# Minibinder mutations at the surface of a glycosyltransferase 2-like domain

The surface covered by the binder consists of several β-strands, an adjoining helix and the loops around them. It belongs to a glycosyltransferase 2-like domain-containing protein from Cyanophyceae, and the binder is a 78-residue miniprotein.

Target sequence: MNSLLTIAIPTFNRTHLLDKQLAWLANSIRGFESDCEVIISDNCSTDETKEVIQKWQHAFAATQLRINRNRENIGAIKNIAYCINNATSKYVWTISDDDTIYAKTLADVLQVLRDNADLSLLILNFSNFNIKTNQQRFTRCFDIENDDVNPNGKG

Starting binder: MSYKLFDLHFIIYNTDKPDAELKYNPEKNEFVLYFKGTPQSLKYLYDYFKALEDAGIIKVEYDEDTGEFILSEPDDDD

Co-folded model of the target and the binder:
Amino acid sequence: MNSLLTIAIPTFNRTHLLDKQLAWLANSIRGFESDCEVIISDNCSTDETKEVIQKWQHAFAATQLRINRNRENIGAIKNIAYCINNATSKYVWTISDDDTIYAKTLADVLQVLRDNADLSLLILNFSNFNIKTNQQRFTRCFDIENDDVNPNGKG
Amino acid sequence: MSYKLFDLHFIIYNTDKPDAELKYNPEKNEFVLYFKGTPQSLKYLYDYFKALEDAGIIKVEYDEDTGEFILSEPDDDD
Repeated sequence: MNSLLTIAIPTFNRTHLLDKQLAWLANSIRGFESDCEVIISDNCSTDETKEVIQKWQHAFAATQLRINRNRENIGAIKNIAYCINNATSKYVWTISDDDTIYAKTLADVLQVLRDNADLSLLILNFSNFNIKTNQQRFTRCFDIENDDVNPNGKG
Repeated sequence: MSYKLFDLHFIIYNTDKPDAELKYNPEKNEFVLYFKGTPQSLKYLYDYFKALEDAGIIKVEYDEDTGEFILSEPDDDD
């Protein structure tokens, strides 16, 4: 295992959203570049996705970065499966190009993973549902294998 | 409203541990999460996935015989 965490971003024909997500990641990964591997998997996009990825490559120069482009649109689930099957880190986290994630979430995740070497699974709270009237947004880290970690943070 | 892709951003899993394995099933185009945990952690995980299902983020089934959560694209109910 080369690094602690693989962060994988499958994407398809959402150049503007991908641009914003890569900006978030480039900022969030500062100081943690050696801890992370990044995979960007383009599902055969026909928009400016390739150019956006090229624009951000230099921001990840200190990071193990893998860029994949599928030969055809294989669907979202299979694109995620590609990311999972090609991750080389101890832990794997797939995020979409349109997820909205707090700026400190990556640092918090990495700290939890370092402090709890025996974790099997970490569950993040996801509270920003634009369904019904729930407008609250937060992310929390929980250790399911170790019940001593706070399993029910509400943010 | 943006087009939403299926994603798994709510979990981070350890590739080296056999008691939490996330695998892709190509025959059914689904993810299968095997999790060996306490009854309390299993209940928590099940309730968590059901909340995501109720929010339209995933579809979840739990197989008590195998200890597996089956995660797939939600049914379109719009």

All structures and binding effects here are computed, and none of the binders has been made or tested. Each mutant carries one mutation in the binder and is compared with the parent sequence, meaning the best design up to that point.

## The N-terminal loop and the first helix

His9Asn replaces a loop histidine that lies against target Ile95, Asp99 and Phe126 and hydrogen-bonds through its backbone to target Trp93. Against the parent sequence, the mutant wins on predicted affinity. Asn9 keeps all these contacts except Phe126 and adds a hydrogen bond to Asp99, while binder Ile57 leaves target Phe129. The small amide probably makes a better partner for the aspartate carboxylate. His9Asn is carried forward.

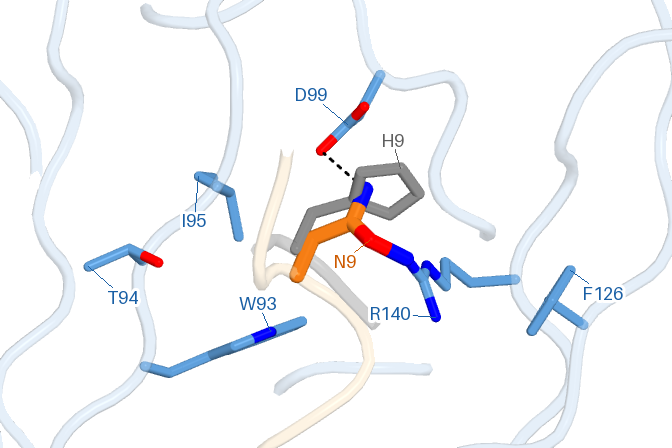
His9Asn, with the old side chain in gray, the new one in orange, and target residues including Trp93, Ile95, Asp99 and Phe126 in blue. The close-ups each come from a single predicted structure, whose polar contacts are dashed; the text counts only contacts that most of the models share.

Tyr3His alters a loop residue whose backbone hydrogen-bonds to target Arg14. The mutant keeps its predicted affinity, and the parent sequence stands. His3 has no lasting contact with the target, while binder Ile57 returns to target Phe129. The bond to Arg14, so near the chain end, may contribute little.

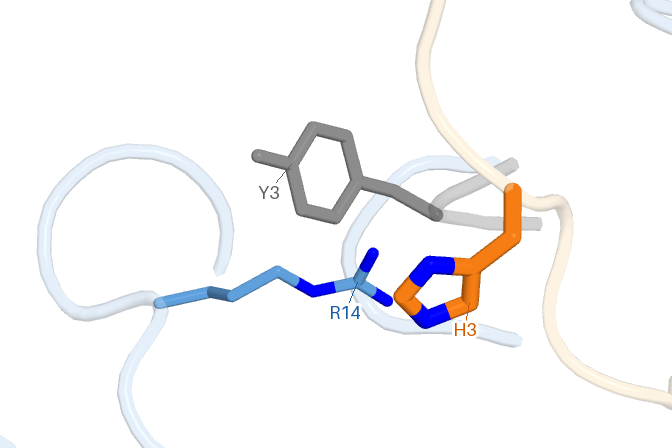
Tyr3His, shown with target Arg14.

Gln40Lys places a positive charge at a position in the first helix that has no stable target contact. The binder bearing it is predicted to perform like the parent sequence. Lys40 only grazes target Asp147, so the opposite charges apparently meet too loosely to matter.

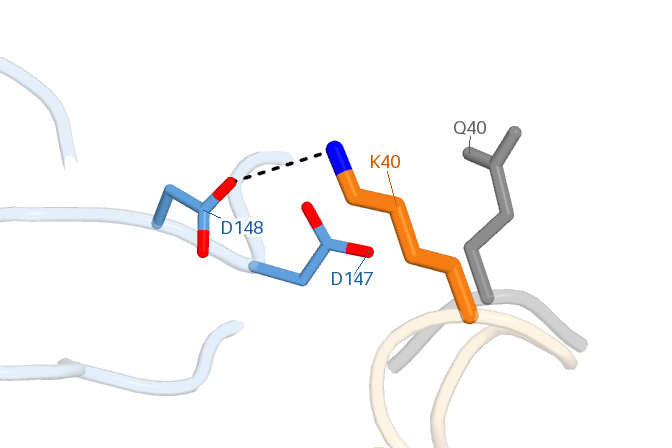
Gln40Lys, shown with target Asp147 and Asp148.

## The first strand and its surroundings

Ile12Lys changes a strand residue that nestles among target Tyr91, Trp93, Val109, Leu122 and Leu124 and pairs with the backbone of Leu122. Modelled with the target, the mutant is seemingly a far weaker binder. No reliable binding arrangement emerges for it. The likely cause is the cost of stripping water from a charged amine to fit it into a hydrophobic pocket.

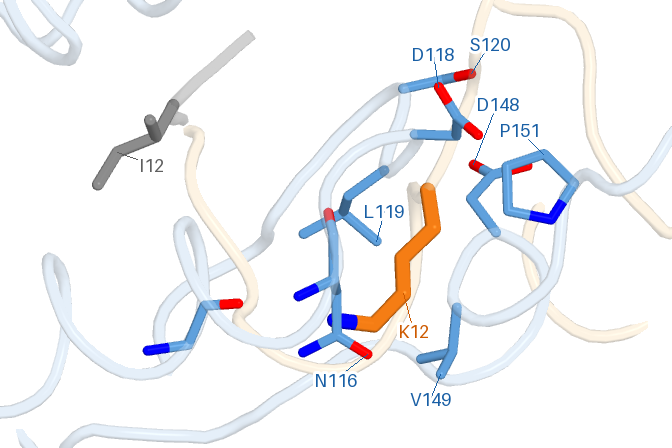
Ile12Lys laid onto the parent pose, with target residues including Val112, Asn116, Asp118 and Leu119.

Ile11Leu alters the preceding residue, which only brushes target Val92, Trp93, Leu121, Leu122 and Ile123. In computed affinity, this mutant beats the parent sequence. Leu11 now rests firmly against target Leu121. Leucine is about as hydrophobic as isoleucine but branches one carbon farther from the backbone, which probably brings its bulk closer to that partner. Ile11Leu is carried forward, making the parent sequence His9Asn+Ile11Leu.

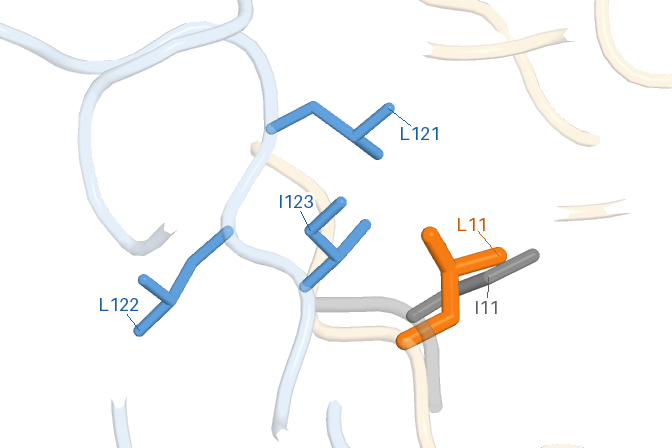
Ile11Leu, shown with target Leu121, Leu122 and Ile123.

Leu45Glu replaces a helix residue that also leans on target Leu121. The mutant suffers a large loss of predicted affinity and cannot be placed on the target with confidence. A carboxylate is presumably a poor neighbor for this nonpolar patch, and it may also disturb the packing of the binder's own helix.

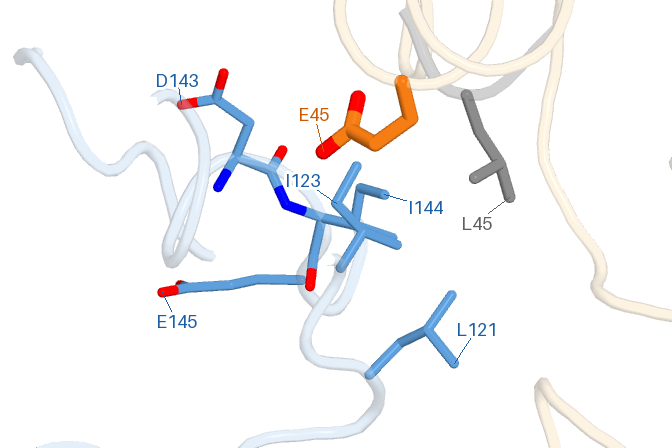
Leu45Glu laid onto the parent pose, with target Leu121, Ile123, Asp143, Ile144 and Glu145.

Leu5Pro changes a residue that lies against target Arg14, in the loop leading to the first strand. The binder bearing it matches the parent sequence in the prediction. Pro5 still contacts Arg14, which suggests that this site has no particular need for leucine and can accept a more constrained backbone.

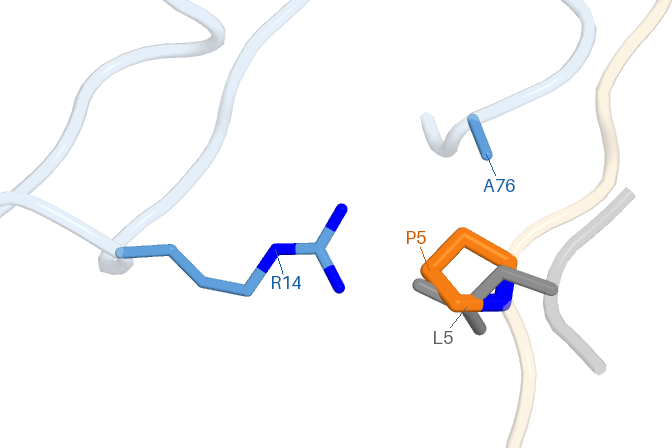
Leu5Pro, shown with target Arg14 and Ala76.

Phe10Gln alters the residue just before the strand, whose backbone hydrogen-bonds to that of target Leu124. In the modelled complex, the mutant appears to be a weaker binder. Gln10 keeps the bond and reaches target Phe126, but the binder shifts. Binder Ala20 gains target Leu121, whereas binder Asn9 and Tyr44 lose target Ile95 and Arg140, respectively, and binder Lys17 loses its hydrogen bond to target Asp118. The phenyl ring may help hold the binder in register.

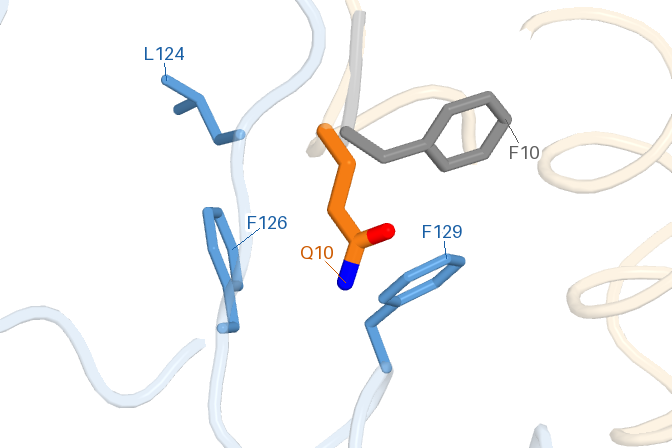
Phe10Gln, shown with target Leu124, Phe126 and Phe129.

Tyr13Glu replaces a strand tyrosine that covers target Ile84 and Val92 and pairs with the backbone of Val92. Against the parent sequence, the mutant loses heavily on predicted affinity. Its position on the target is too uncertain to assign contacts. A negative charge probably cannot be accommodated against these aliphatic side chains, and the strand pairing may suffer with it.

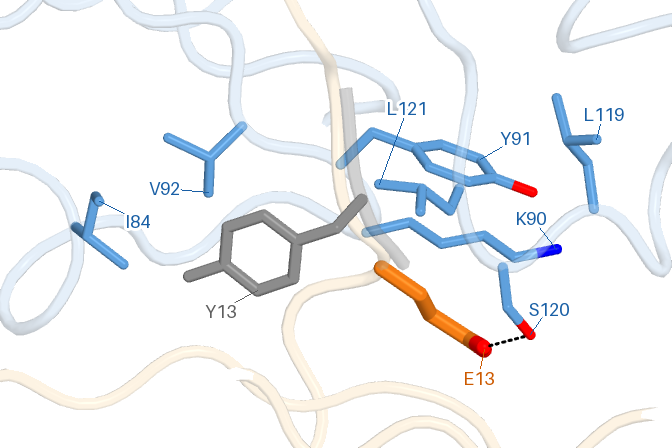
Tyr13Glu, shown with target residues including Ile84, Lys90, Tyr91 and Val92.

## Loops around the interface

Lys17Leu changes a loop lysine that lies along target Asp118 and Ser120 and hydrogen-bonds to the Asp118 backbone. The mutant loses predicted affinity. Leu17 touches the same residues but lacks the hydrogen bond, and binder Asn14 also loses its bond to Asp118. This polar, acidic loop seems to prefer a positively charged hydrogen-bond donor to a plain hydrocarbon.

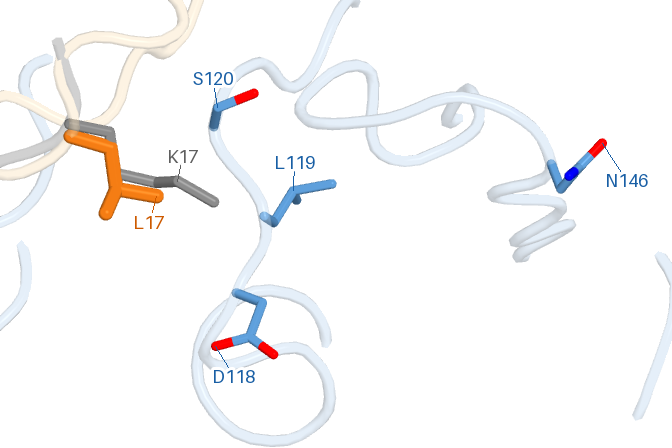
Lys17Leu, shown with target Asp118, Leu119, Ser120 and Asn146.

Thr38Ser removes a methyl group from a loop residue that sits against target Asp147. The binder bearing it is expected to bind about as well as the parent sequence. Ser38 hydrogen-bonds to Asp147, and target Leu121 gains contact with binder Ala20 and Leu33 while losing binder Leu45. The new bond may do little more than replace bonds to water.

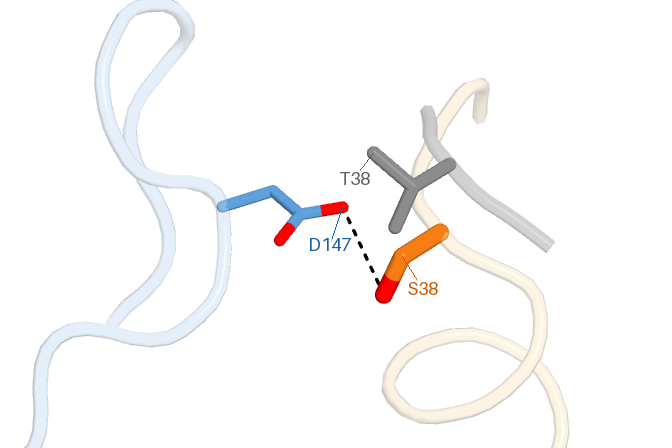
Thr38Ser, shown with target Asp147.

Leu5Arg puts a long, charged side chain in place of the leucine beside target Arg14. Modelled in complex, the mutant is seemingly no different as a binder. Arg5 forms a salt bridge with target Asp98 and a hydrogen bond to target Ser96, but sits near the like charge of Arg14. The binder shifts, its Asp7 leaving Ser96 and its Tyr44 trading target Arg140 for Val149. The gains and losses plausibly cancel.

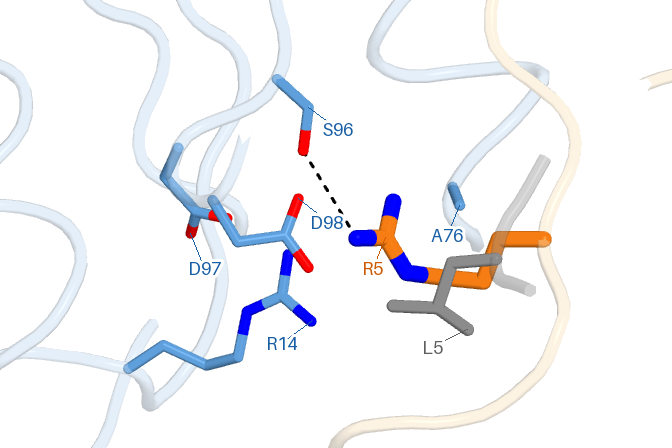
Leu5Arg, shown with target Arg14, Ala76, Ser96, Asp97 and Asp98.

Asp16Thr removes the charge from a loop residue in glancing contact with target Lys90. The mutant ties with the parent sequence on predicted affinity. Thr16 only skims target Lys90 and Asp118, so neither side chain appears to contribute much.

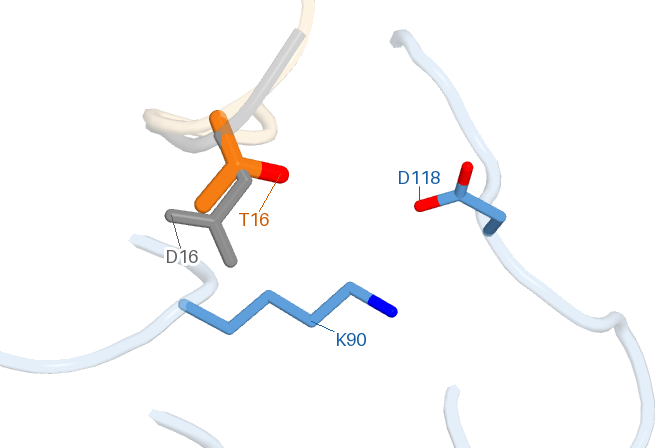
Asp16Thr, shown with target Lys90 and Asp118.

Leu8Gln alters a loop residue in light contact with target Ile80, Ile84 and Thr94. The mutant's predicted affinity falls sharply. Gln8 merely grazes target Ser96, the binder moves, and hydrogen bonds are lost from binder Asn14 to target Asp118 and from binder Tyr48 to the target Leu124 backbone. The leucine's sparse contacts do not explain so large an effect, although it may occupy a nonpolar space that helps seat the loop.

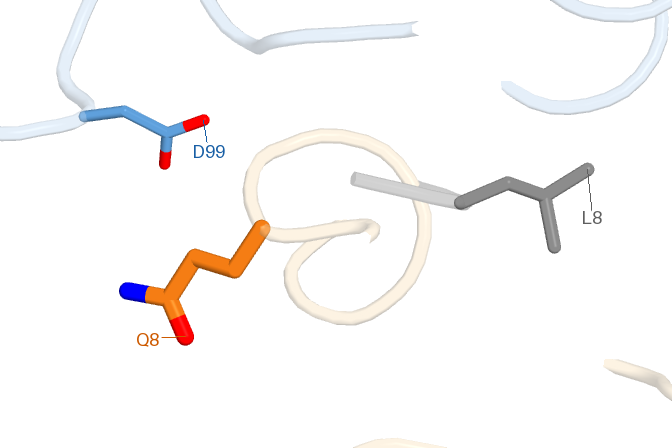
Leu8Gln, with the parent binder laid onto the new pose and target Asp99 drawn.

## The target helix and the neighboring strands

Tyr24Val shortens a residue of the second strand that spans Ile77, Lys78 and Ala81 on the target helix. The binder bearing it is predicted to underperform the parent sequence. Val24 reaches only Ala81. Binder Phe6 and Tyr13 also lose target Ile80 and Ile84, respectively, and binder Lys17 loses its hydrogen bond to target Asp118. Valine is probably too short to cover the helix as the ring does.

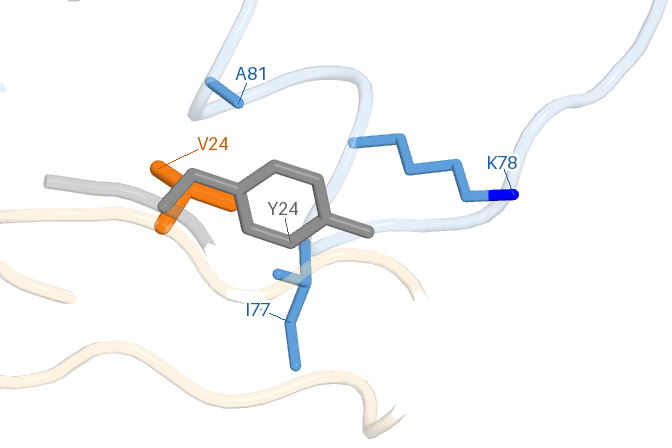
Tyr24Val, shown with target Ile77, Lys78 and Ala81.

Tyr13Ile substitutes an aliphatic side chain for the ring lying on target Ile84 and Val92. In the modelled complex, the mutant seems to bind about as well as the parent sequence. Ile13 keeps the backbone pairing with Val92 but not the side-chain packing. Binder Thr15 now meets Val92 and binder Tyr3 bonds to target Arg14, while binder Asn14 loses its bond to target Asp118. Taken with Tyr13Glu, this suggests that the ring is dispensable if its replacement is nonpolar and suits a strand.

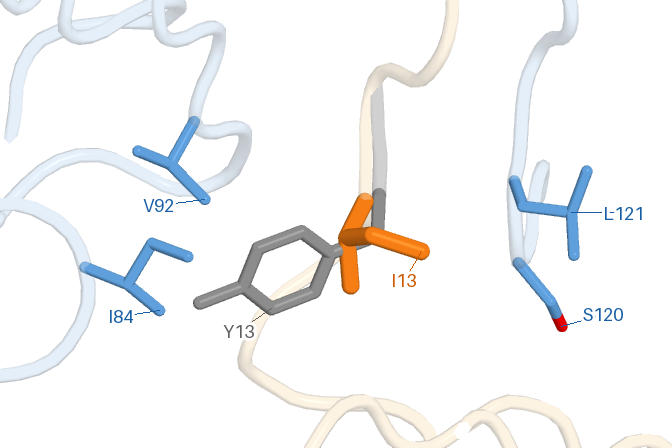
Tyr13Ile, shown with target Ile84, Val92, Ser120 and Leu121.

Phe35Tyr adds a hydroxyl to a ring in the third strand that rests on target Leu121. Against the parent sequence, the mutant comes out level in computed affinity. Tyr35 keeps Leu121 and adds target Phe142, and binder Leu33 also reaches Leu121. The ring common to both residues probably supplies most of the useful packing.

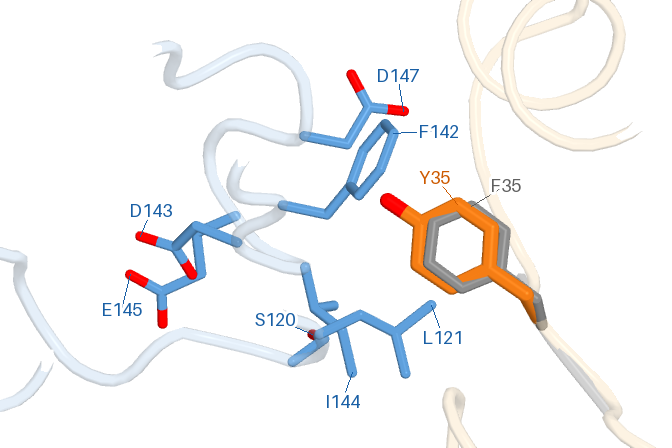
Phe35Tyr, shown with target residues including Leu121, Phe142 and Ile144.

Glu73Leu replaces a glutamate in the C-terminal loop that lies against target Ile77. The mutant loses affinity in the prediction. Leu73 still contacts Ile77, while binder Asp7 parts from target Ser96. The contacts offer no clear explanation, since leucine would ordinarily suit an isoleucine partner.

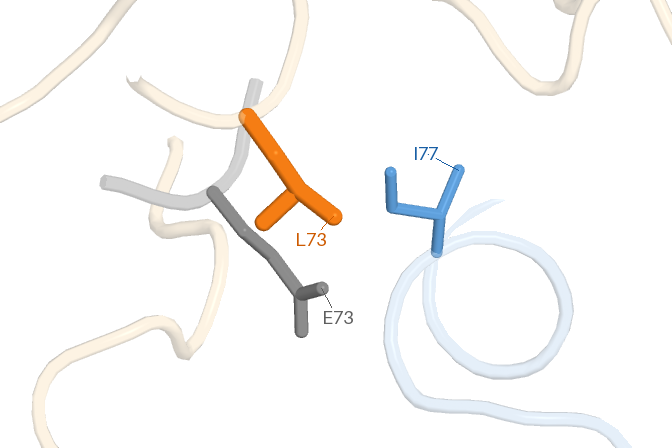
Glu73Leu, shown with target Ile77.

Leu8Asp puts a short acidic side chain where leucine lightly touches target Ile80, Ile84 and Thr94. The binder bearing it is predicted to fall far below the parent sequence, and no dependable model of its complex results. Since neutral glutamine also fares badly here, the likely problem is the loss of hydrophobic character, with charge perhaps an added burden.

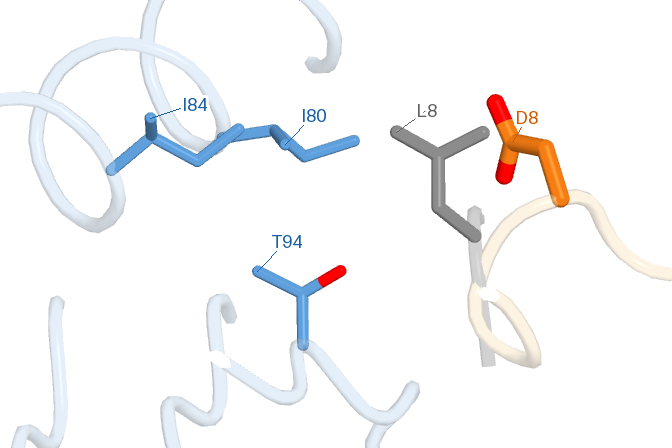
Leu8Asp, shown with target Ile80, Ile84 and Thr94.

## The complete interface

The best design overall is His9Asn+Ile11Leu. Its predicted binding is far better than that of the starting binder, and its interface is modelled with confidence.

Final binder: MSYKLFDLNFLIYNTDKPDAELKYNPEKNEFVLYFKGTPQSLKYLYDYFKALEDAGIIKVEYDEDTGEFILSEPDDDD

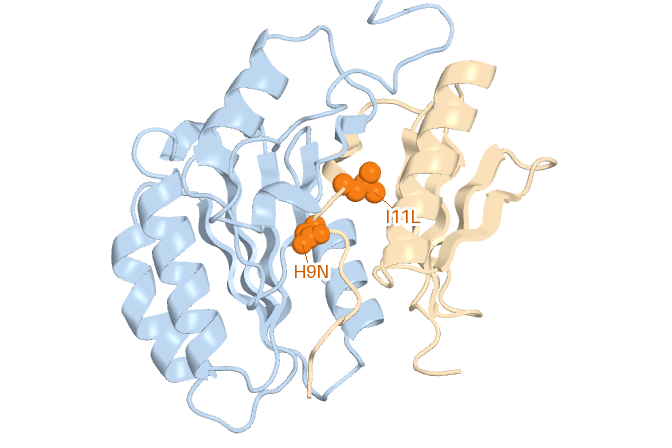
The whole final complex, with the target in pale blue, the binder in pale orange and the side chains of His9Asn+Ile11Leu as orange spheres.

## What the target wants from a binder

The predictions favor a binder whose residues 10 to 15 pair backbone to backbone with two target segments, at Lys90 and Val92 on one side and Ser120, Leu122 and Leu124 on the other. Hydrophobic side chains are preferred around this pairing. Binder Ile12 fills the pocket by target Tyr91 and Trp93, and binder Leu11 and Leu45 cover target Leu121. Binder position 13 accepts tyrosine or isoleucine, and position 8 favors leucine despite its light contacts. Aromatic rings are preferred to the alternatives tried at binder position 10 and at position 24, which lies across the target helix.

Beside the target's aspartates, the predictions favor specific hydrogen-bond donors: binder Asn9 for target Asp99, and binder Lys17 for the backbone of target Asp118. Binder positions 3, 5, 16, 35, 38 and 40 tolerate the mutations tried but gain nothing clear from them, even when a new hydrogen bond or salt bridge appears.

The changes predicted to cost most are lysine at binder position 12, glutamate at 13 or 45, and glutamine or aspartate at 8. Leucine in place of binder Lys17 or Glu73 is also disfavored, so the predictions support keeping the center of the interface nonpolar while retaining these charged residues in the loops.